Designing a minibinder for a pyridoxamine 5'-phosphate oxidase domain protein

The target is a pyridoxamine 5'-phosphate oxidase N-terminal domain-containing protein from Actinomycetes. Its site spans helix, strand and loop residues, mixing positively charged arginines with nonpolar patches.

Target sequence: MSDHPYDVELDPRYTSPGAQPAQWTETRTTLAEAELYWISTVRPSPRPHITPVAGAWHDGALWFCSQPHERKVRNLVSNPRCSLLTGTNRMDSGVDIVLEGQAERVTDARRLEEAAEVFRHKYGPRWDYVVEKDMLSGSVGRSWAFSVAPRTVFAFTKGLVAQTRWSFAP

Starting binder, 72 residues: GELRVNADEHTVEEFDAIVDNNNDKVIAAVYAVLDAFDPEDEEGAGLDPEEVIERIAAEKGVDAEDIRDALR

Backbone model:
Amino acid sequence: MSDHPYDVELDPRYTSPGAQPAQWTETRTTLAEAELYWISTVRPSPRPHITPVAGAWHDGALWFCSQPHERKVRNLVSNPRCSLLTGTNRMDSGVDIVLEGQAERVTDARRLEEAAEVFRHKYGPRWDYVVEKDMLSGSVGRSWAFSVAPRTVFAFTKGLVAQTRWSFAP
Amino acid sequence: GELRVNADEHTVEEFDAIVDNNNDKVIAAVYAVLDAFDPEDEEGAGLDPEEVIERIAAEKGVDAEDIRDALR
């Protein structure tokens, strides 16, 4: 069963009169089709860390891969809470989407094989991950795969401005 | 060998070995030591690597020697 939000809220403080909440299925499609995301993680010190990542929507979650030595992975080992966002960098067009959740490192070979296929389909043949034990191996080295199931998603619609929030069960 | 507590002292291949040769608790402990000595965080200046390793090993319930082996 795909994840379905149990609640939808439109923020009246940040929504134009007459605007309607964004639709989850359309927002999910926009989120899934985005080519690039920014991931926000927290150092133990604590200090924020934000970097771009490739990502793929699969099995009700947004997945990304990162090598074990990278700062974002070391942060997630300490604190799995993170946000993934994509947007237009335009003030008055499109929608910006923020997904908040916790990153789960995935070690199951079958789940890793499924994710590798989704990444290859989305990004093309240069994105050719091979499952190696509990990691994904590609041209840049070996990566841990993470699945981030949404707990909260925001959509910041521009033009006829609306701020929509979805809530998801753990 | 000398303990290398700065993450930049380790190659990608050495990090891969840390991940391959240790369980998740030890990996988390090694990462905690590297974070304590992050050069961008002033709190780490002047800390004794051996004291930090012993404290983190106790907190994480791991053998301090496993941390030392990973950081040599």
């Amino acid at each position: 069963m795909s994840d379905h939000p149990y609640d939808v809220e439109l923020d009246p403080r940040y929504t134009s009169p007459g605007a309607q909440p964004a639709q989850w299925t359309e927002t999910r499609t926009t989120l899934a089709e985005a080519e690039l995301y920014w991931i926000s993680t927290v150092r133990p010190s604590p200090r924020p860390h934000i970097t771009p990542v490739a990502g793929a929507w699969h099995d009700g979650a947004l997945w990304f891969c990162s090598q074990p030595h990278e700062r974002k992975v070391r942060n997630l080992v300490s604190n799995p809470r993170c946000s993934l966002l994509t947007g237009t960098n335009r003030m008055d067009s499109g929608v910006d989407i923020v997904l908040e959740g916790q990153a789960e490192r995935v070690t199951d070979a079958r789940r890793l094989e499924e994710a590798a296929e989704v990444f290859r389909h989305k990004y093309g043949p240069r994105w050719d991950y091979v499952v190696e034990k509990d990691m994904l191996s590609g041209s840049v080295g070996r990566s841990w795969a993470f699945s981030v199931a949404p707990r909260t998603v925001f959509a910041f619609t521009k033009g006829l401005v609306a701020q929509t929030r979805w809530s998801f069960a753990p | 060998g000398e303990l290398r507590v700065n993450a930049d002292e380790h190659t990608v291949e050495e990090f891969d070995a840390i991940v391959d040769n240790n369980n998740d608790k030890v990996i988390a402990a090694v990462y905690a030591v590297l974070d304590a000595f992050d050069p961008e965080d002033e709190e780490g200046a002047g800390l004794d690597p051996e004291e930090v390793i012993e404290r983190i090993a106790a907190e994480k319930g791991v053998d301090a020697e496993d941390i030392r082996d990973a950081l040599r």

All structures and binding effects here, however plausible, are computed rather than measured. Each round mutates the best design so far, and mutations carry forward only where stated.

Binder D20, in the first helix, forms a salt bridge with target R142. Would D20F be a gain or a loss for binding?

Prediction: A loss. F20 lies against target K133 and R142, with a backbone hydrogen bond to K133. These contacts probably cannot replace the lost charge pair.

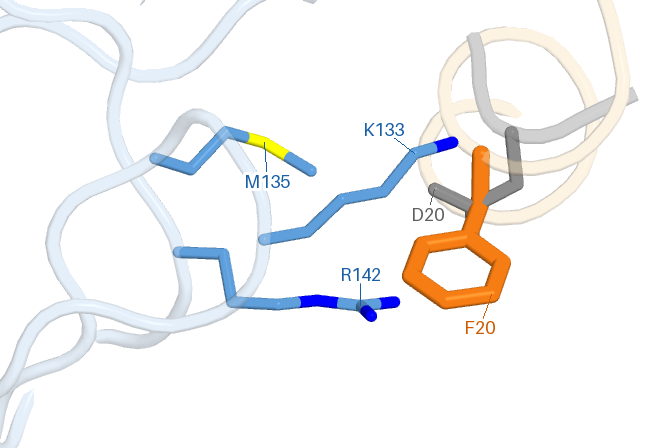
D20F beside target K133, M135 and R142, with the old side chain gray, the new one orange and target residues blue. Only one of the repeated predictions is pictured each time, with dashes for its possible hydrogen bonds; the text follows the consensus of the predictions, so the two can differ.

Binder A7 and A28 graze target R74 and V77, respectively, while binder D35 touches target P44 and pairs with R71 and R74. With A7Q+A28P+D35I, would the binder hold on more firmly?

Prediction: No, far less firmly. No reliable binding arrangement emerges. Proline may disrupt the second helix and isoleucine cannot form salt bridges, but their effects are not separated.

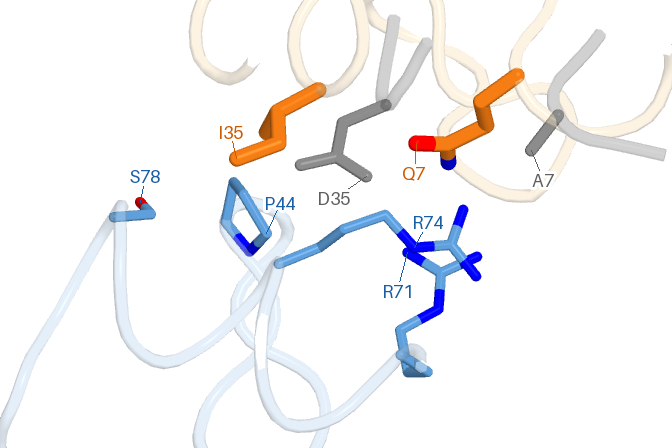
D35I and A7Q with target P44, R71, R74 and S78.

Binder V12 rests against target H69, while binder E42 has no steady partner on the target. Would V12P+E42D help or hurt the interaction?

Prediction: Help, and both mutations carry forward. P12 still meets target H69, and D42 makes no lasting target contact. Proline might steady the start of the first helix, but the contacts do not explain the gain.

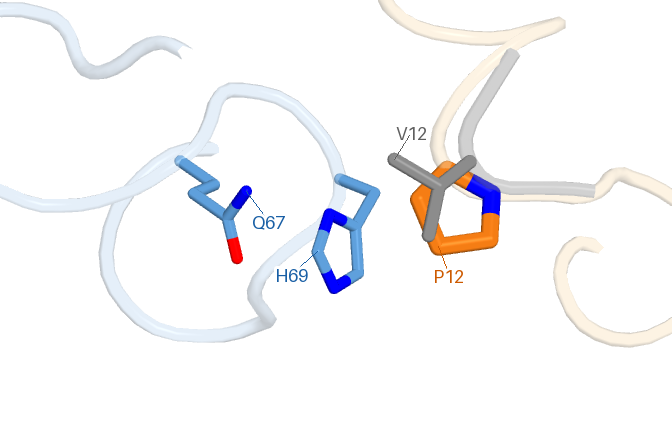
V12P beside target Q67 and H69.

Binder I27 touches target W144, and the binder's loop residues D38 and E40 pair with target R71 and R47. Does I27L+D38P+E40D weaken binding?

Prediction: Yes, greatly. The binder can no longer be placed with confidence. Removing one acid, shortening another and reshaping a nonpolar contact could each contribute.

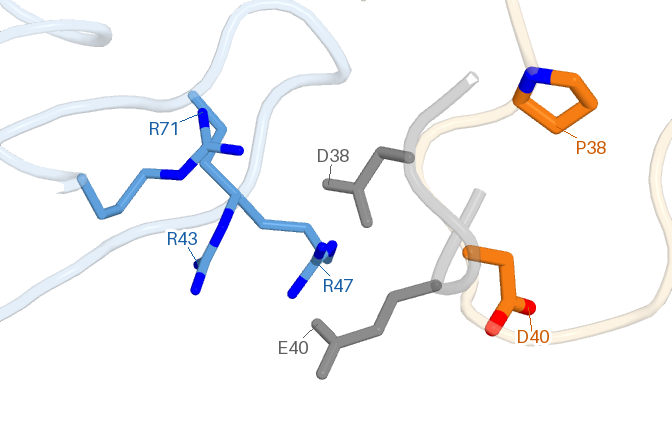
D38P and E40D overlaid on the earlier pose, with target R43, R47 and R71.

Binder D41 only brushes target S45. Would D41E be a gain or a loss?

Prediction: Neither one. The longer E41 forms salt bridges with target R43 and R47 and a hydrogen bond to S45. Binder E40 loses its bridge to target R47, so the changes may cancel.

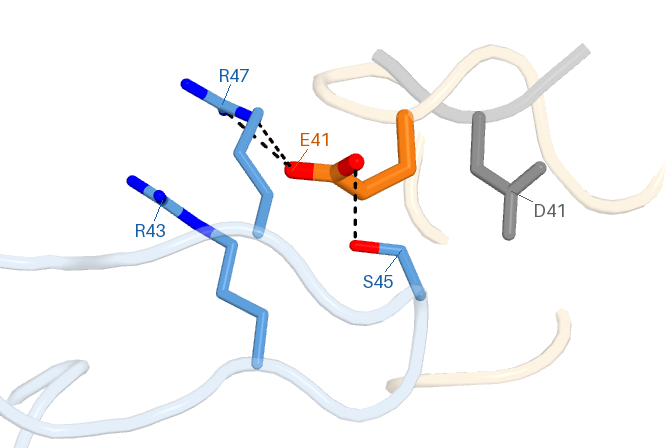
D41E beside target R43, S45 and R47.

Binder I27 meets target W144, binder D35 meets target P44 and R71, and binder E40 pairs with target R47. Would I27L+D35Y+E40K give a firmer hold?

Prediction: No, a much weaker one. No dependable complex emerges. Losing two acids and adding a positive charge near arginines is a plausible cause, though I27L may share the blame.

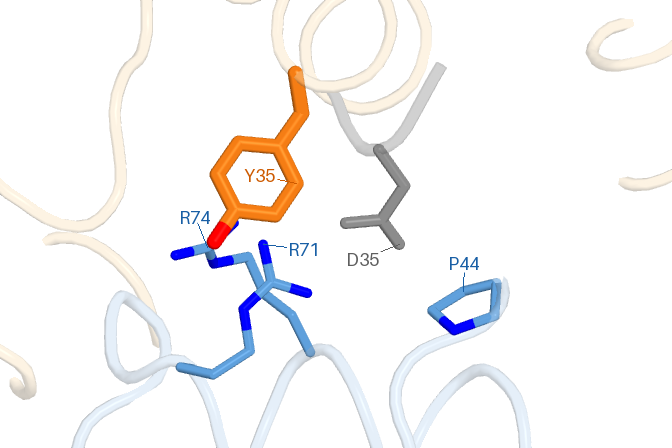
D35Y overlaid on the earlier pose, with target P44, R71 and R74.

Binder D35, in the second helix, touches target P44 and forms a salt bridge with R71. Would D35N help or hurt?

Prediction: Hurt. N35 stays against target P44 and hydrogen-bonds to the backbone of R74. The lost salt bridge probably matters in this setting, even though binder E40 now pairs with target R71.

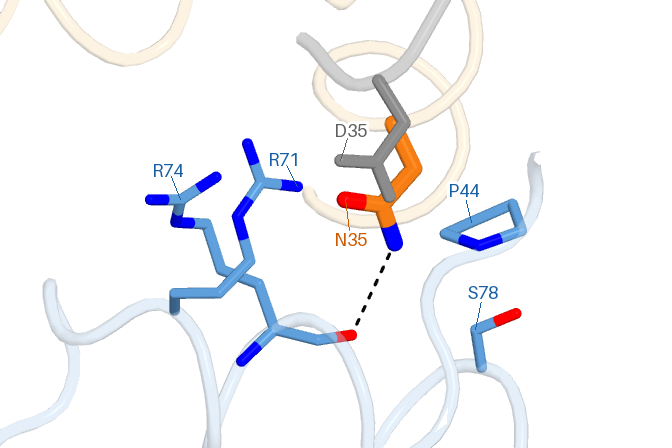
D35N beside target P44, R71, R74 and S78.

Binder V30 has no steady target contact, unlike D35 with its target partners P44 and R71. Does V30I+D35N weaken binding?

Prediction: No, binding looks unaffected. N35 makes the same contacts as in the previous round, and I30 stays off the target. Isoleucine seems to offset the cost of D35N, perhaps through packing within the binder.

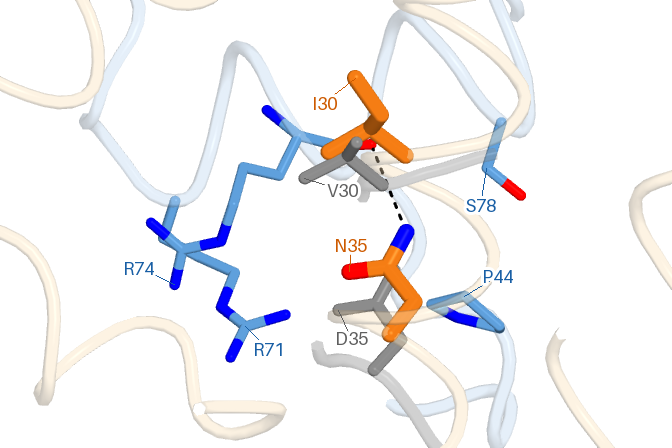
D35N and V30I with target P44, R71, R74 and S78.

Binder E43 sits in a loop without a lasting target contact. Would E43L be a gain or a loss?

Prediction: A loss. L43 touches target S45, and binder V19 picks up target M135. The added contacts do not explain the result, though losing negative charge near an arginine-rich surface might.

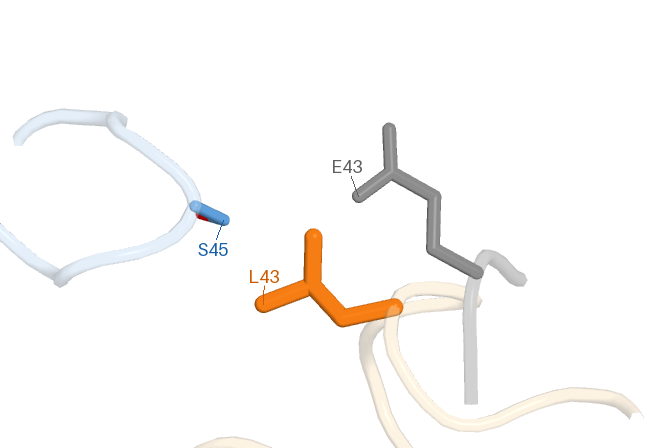
E43L beside target S45.

Binder P12 and I27 rest on target H69 and W144, respectively. With P12A+I27D, would the binder grip more firmly?

Prediction: No, far less firmly. Its position becomes uncertain. Aspartate is probably a poor partner for the nonpolar tryptophan ring, although P12A may also contribute.

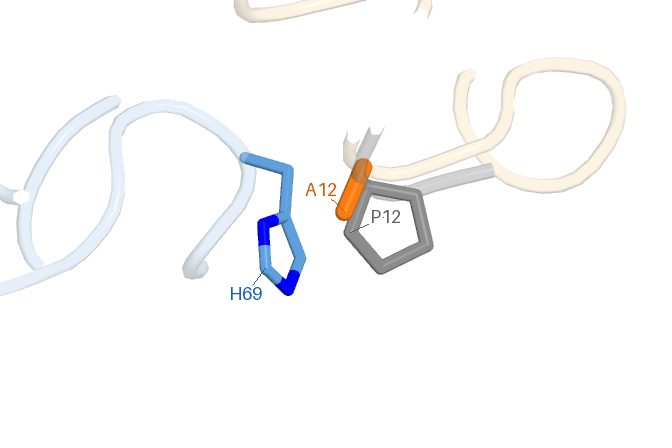
P12A beside target H69.

Binder A7 skims target R74, and binder D16 lies against target R142. Would A7M+D16E help or hurt?

Prediction: Hurt, badly. Yet M7 contacts target H69 and R74, and E16 gains a salt bridge with target R142. These seemingly favorable contacts leave the drop unexplained.

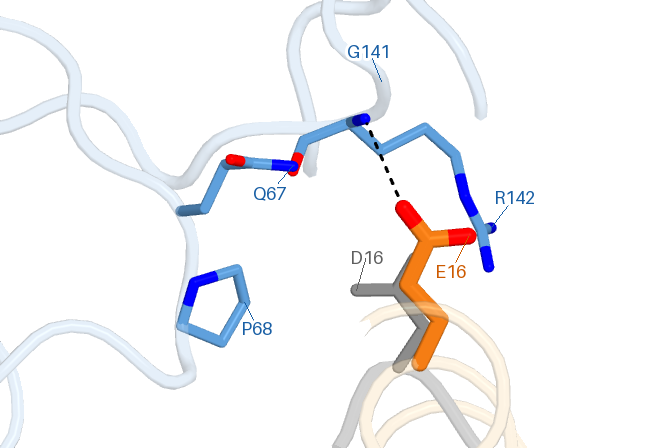
D16E beside target Q67, P68, G141 and R142.

Binder F15, in the first helix, nestles against target H69 and R74. Does F15H weaken binding?

Prediction: Yes, sharply. This single mutation leaves no convincing bound arrangement. Histidine is smaller and more polar, which suggests that this patch needs phenylalanine's nonpolar ring.

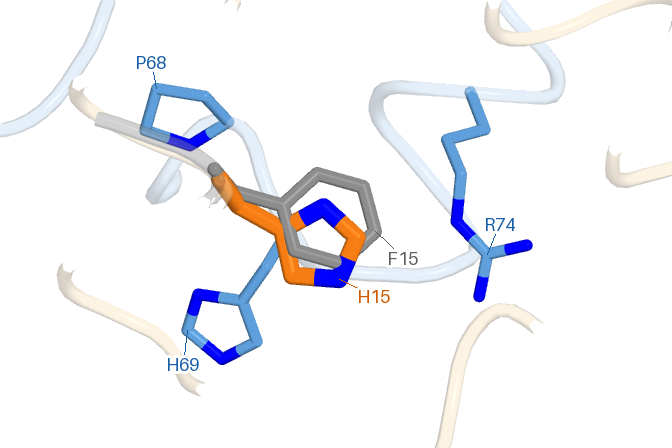
F15H overlaid on the earlier pose, with target P68, H69 and R74.

Binder D16 touches target R142, while binder Y31 hydrogen-bonds to the backbone of target P68 and leans on R74 and V77. Would D16Q+Y31D be a gain or a loss?

Prediction: A large loss. The binder finds no clear placement. Aspartate probably cannot match tyrosine's reach or packing surface, but the share due to D16Q is unknown.

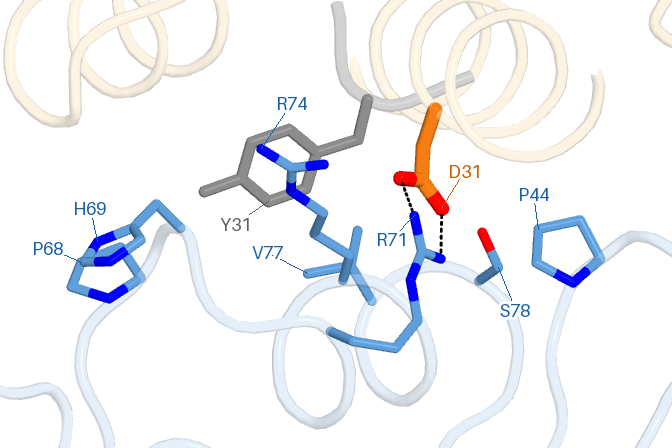
Y31D with nearby target residues including P68, R74 and V77.

Binder D16 rests against target R142 without a salt bridge. Would D16Y make the binder hold on more firmly?

Prediction: Yes, more firmly, and it carries forward. Y16 lies against target P68 and R142 and hydrogen-bonds to the backbone of R142. Tyrosine likely suits this spot by combining a broad ring with a hydroxyl that can reach the main chain.

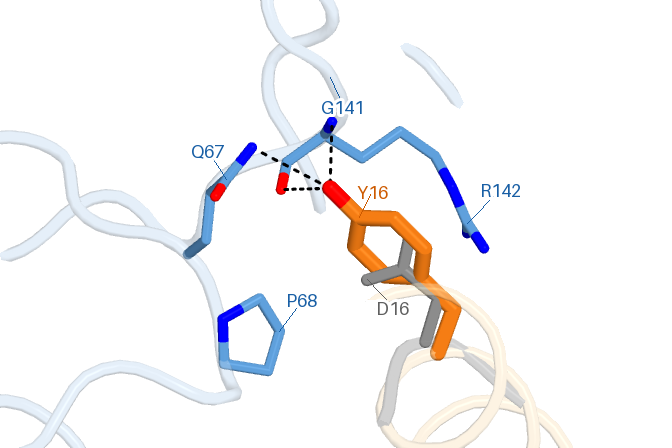
D16Y beside target Q67, P68, G141 and R142.

Binder A28 grazes target V77, binder D35 touches target P44 and pairs with R71 and R74, and binder E43 has no steady partner. Would A28R+D35N+E43L help or hurt?

Prediction: Help, and all three carry forward. R28 only skims target V77, N35 touches target P44 and hydrogen-bonds to the R74 backbone, and L43 covers target P44 and S45. Binder Y31 also gains target W144. D35N and E43L each hurt alone in an earlier design, so their value probably depends on context, and no single mutation earns the credit.

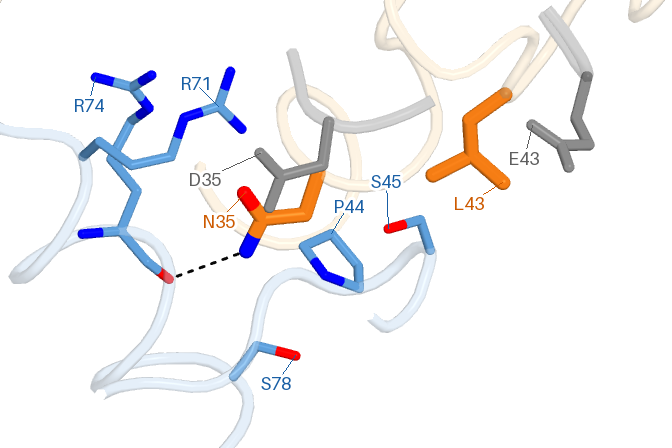
D35N and E43L with target P44, S45, R71, R74 and S78.

Binder Y31 hydrogen-bonds to the backbone of target P68 and contacts R74, V77 and W144. Does Y31W weaken binding?

Prediction: Yes, it does. W31 keeps the hydrogen bond but trades packing against target W144 for P68. Binder F15 and V19 lose target R74 and W144, respectively, suggesting that the bulkier ring unsettles its neighbors.

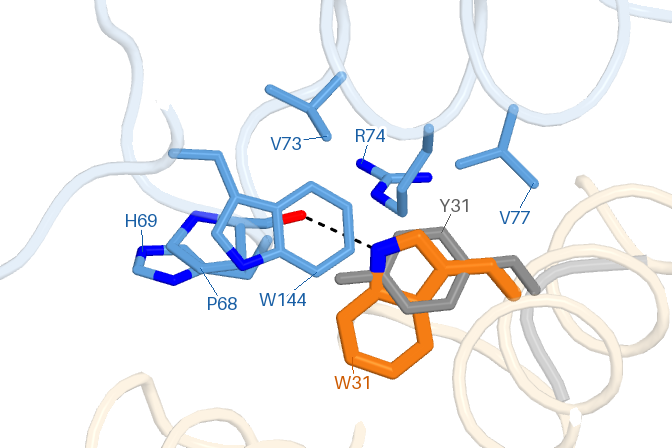
Y31W beside target P68, H69, V73, R74, V77 and W144.

Binder Y16 contacts target P68 and R142, binder D20 pairs with target R142, and binder N35 meets target P44 and the R74 backbone. Would Y16F+D20S+N35E be a gain or a loss?

Prediction: A large loss. The binder shifts, and neither F16 nor S20 holds a target contact. E35 pairs with target R71, but binder D24 loses its bridge to target R105. Removing both polar links to target R142 may be responsible, though no mutation is isolated.

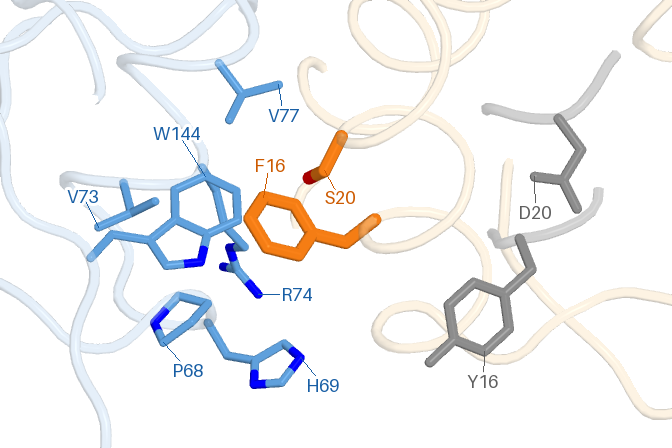
Y16F and D20S, with the earlier binder overlaid on the new pose and target residues including P68, H69 and W144.

The best design overall carries V12P+D16Y+A28R+D35N+E42D+E43L. Its interface is confidently modelled, and it is predicted to bind far better than the starting binder.

Final sequence: GELRVNADEHTPEEFYAIVDNNNDKVIRAVYAVLNAFDPEDDLGAGLDPEEVIERIAAEKGVDAEDIRDALR

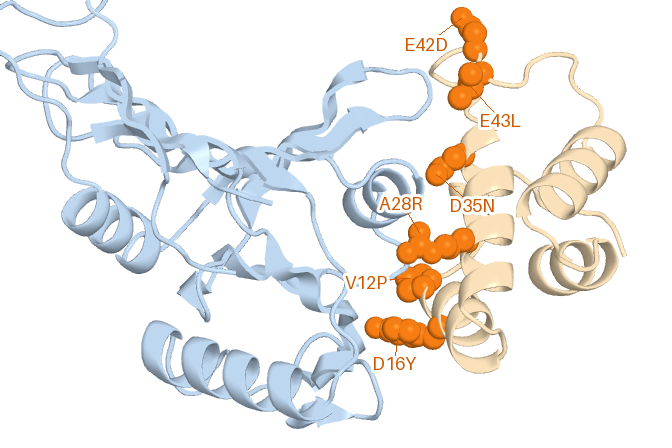
The final complex, with the target pale blue, the binder pale orange and side chains that differ from the start as orange spheres.

The predictions favor an aromatic, nonpolar center on the binder: F15 against target H69 and R74, and Y16 and Y31 reaching the backbones of target R142 and P68. Around them, binder P12 meets target H69, and binder V19 and I27 cover target W144.

At the edges, the favored design uses acids, with binder D20, D24, D38 and D41 pairing with target R142, R105, R71 and R47, respectively. Of these, only D20 has its charge removed in isolation. Binder N35 and L43 sit against target P44, but are favored only as a set with binder R28.

The predictions argue against histidine at binder position 15, tryptophan at 31 and phenylalanine at 20. They also disfavor combinations that put acids in the nonpolar center, proline within the second helix or lysine in the acidic loop. Extra contacts alone do not ensure better predicted binding.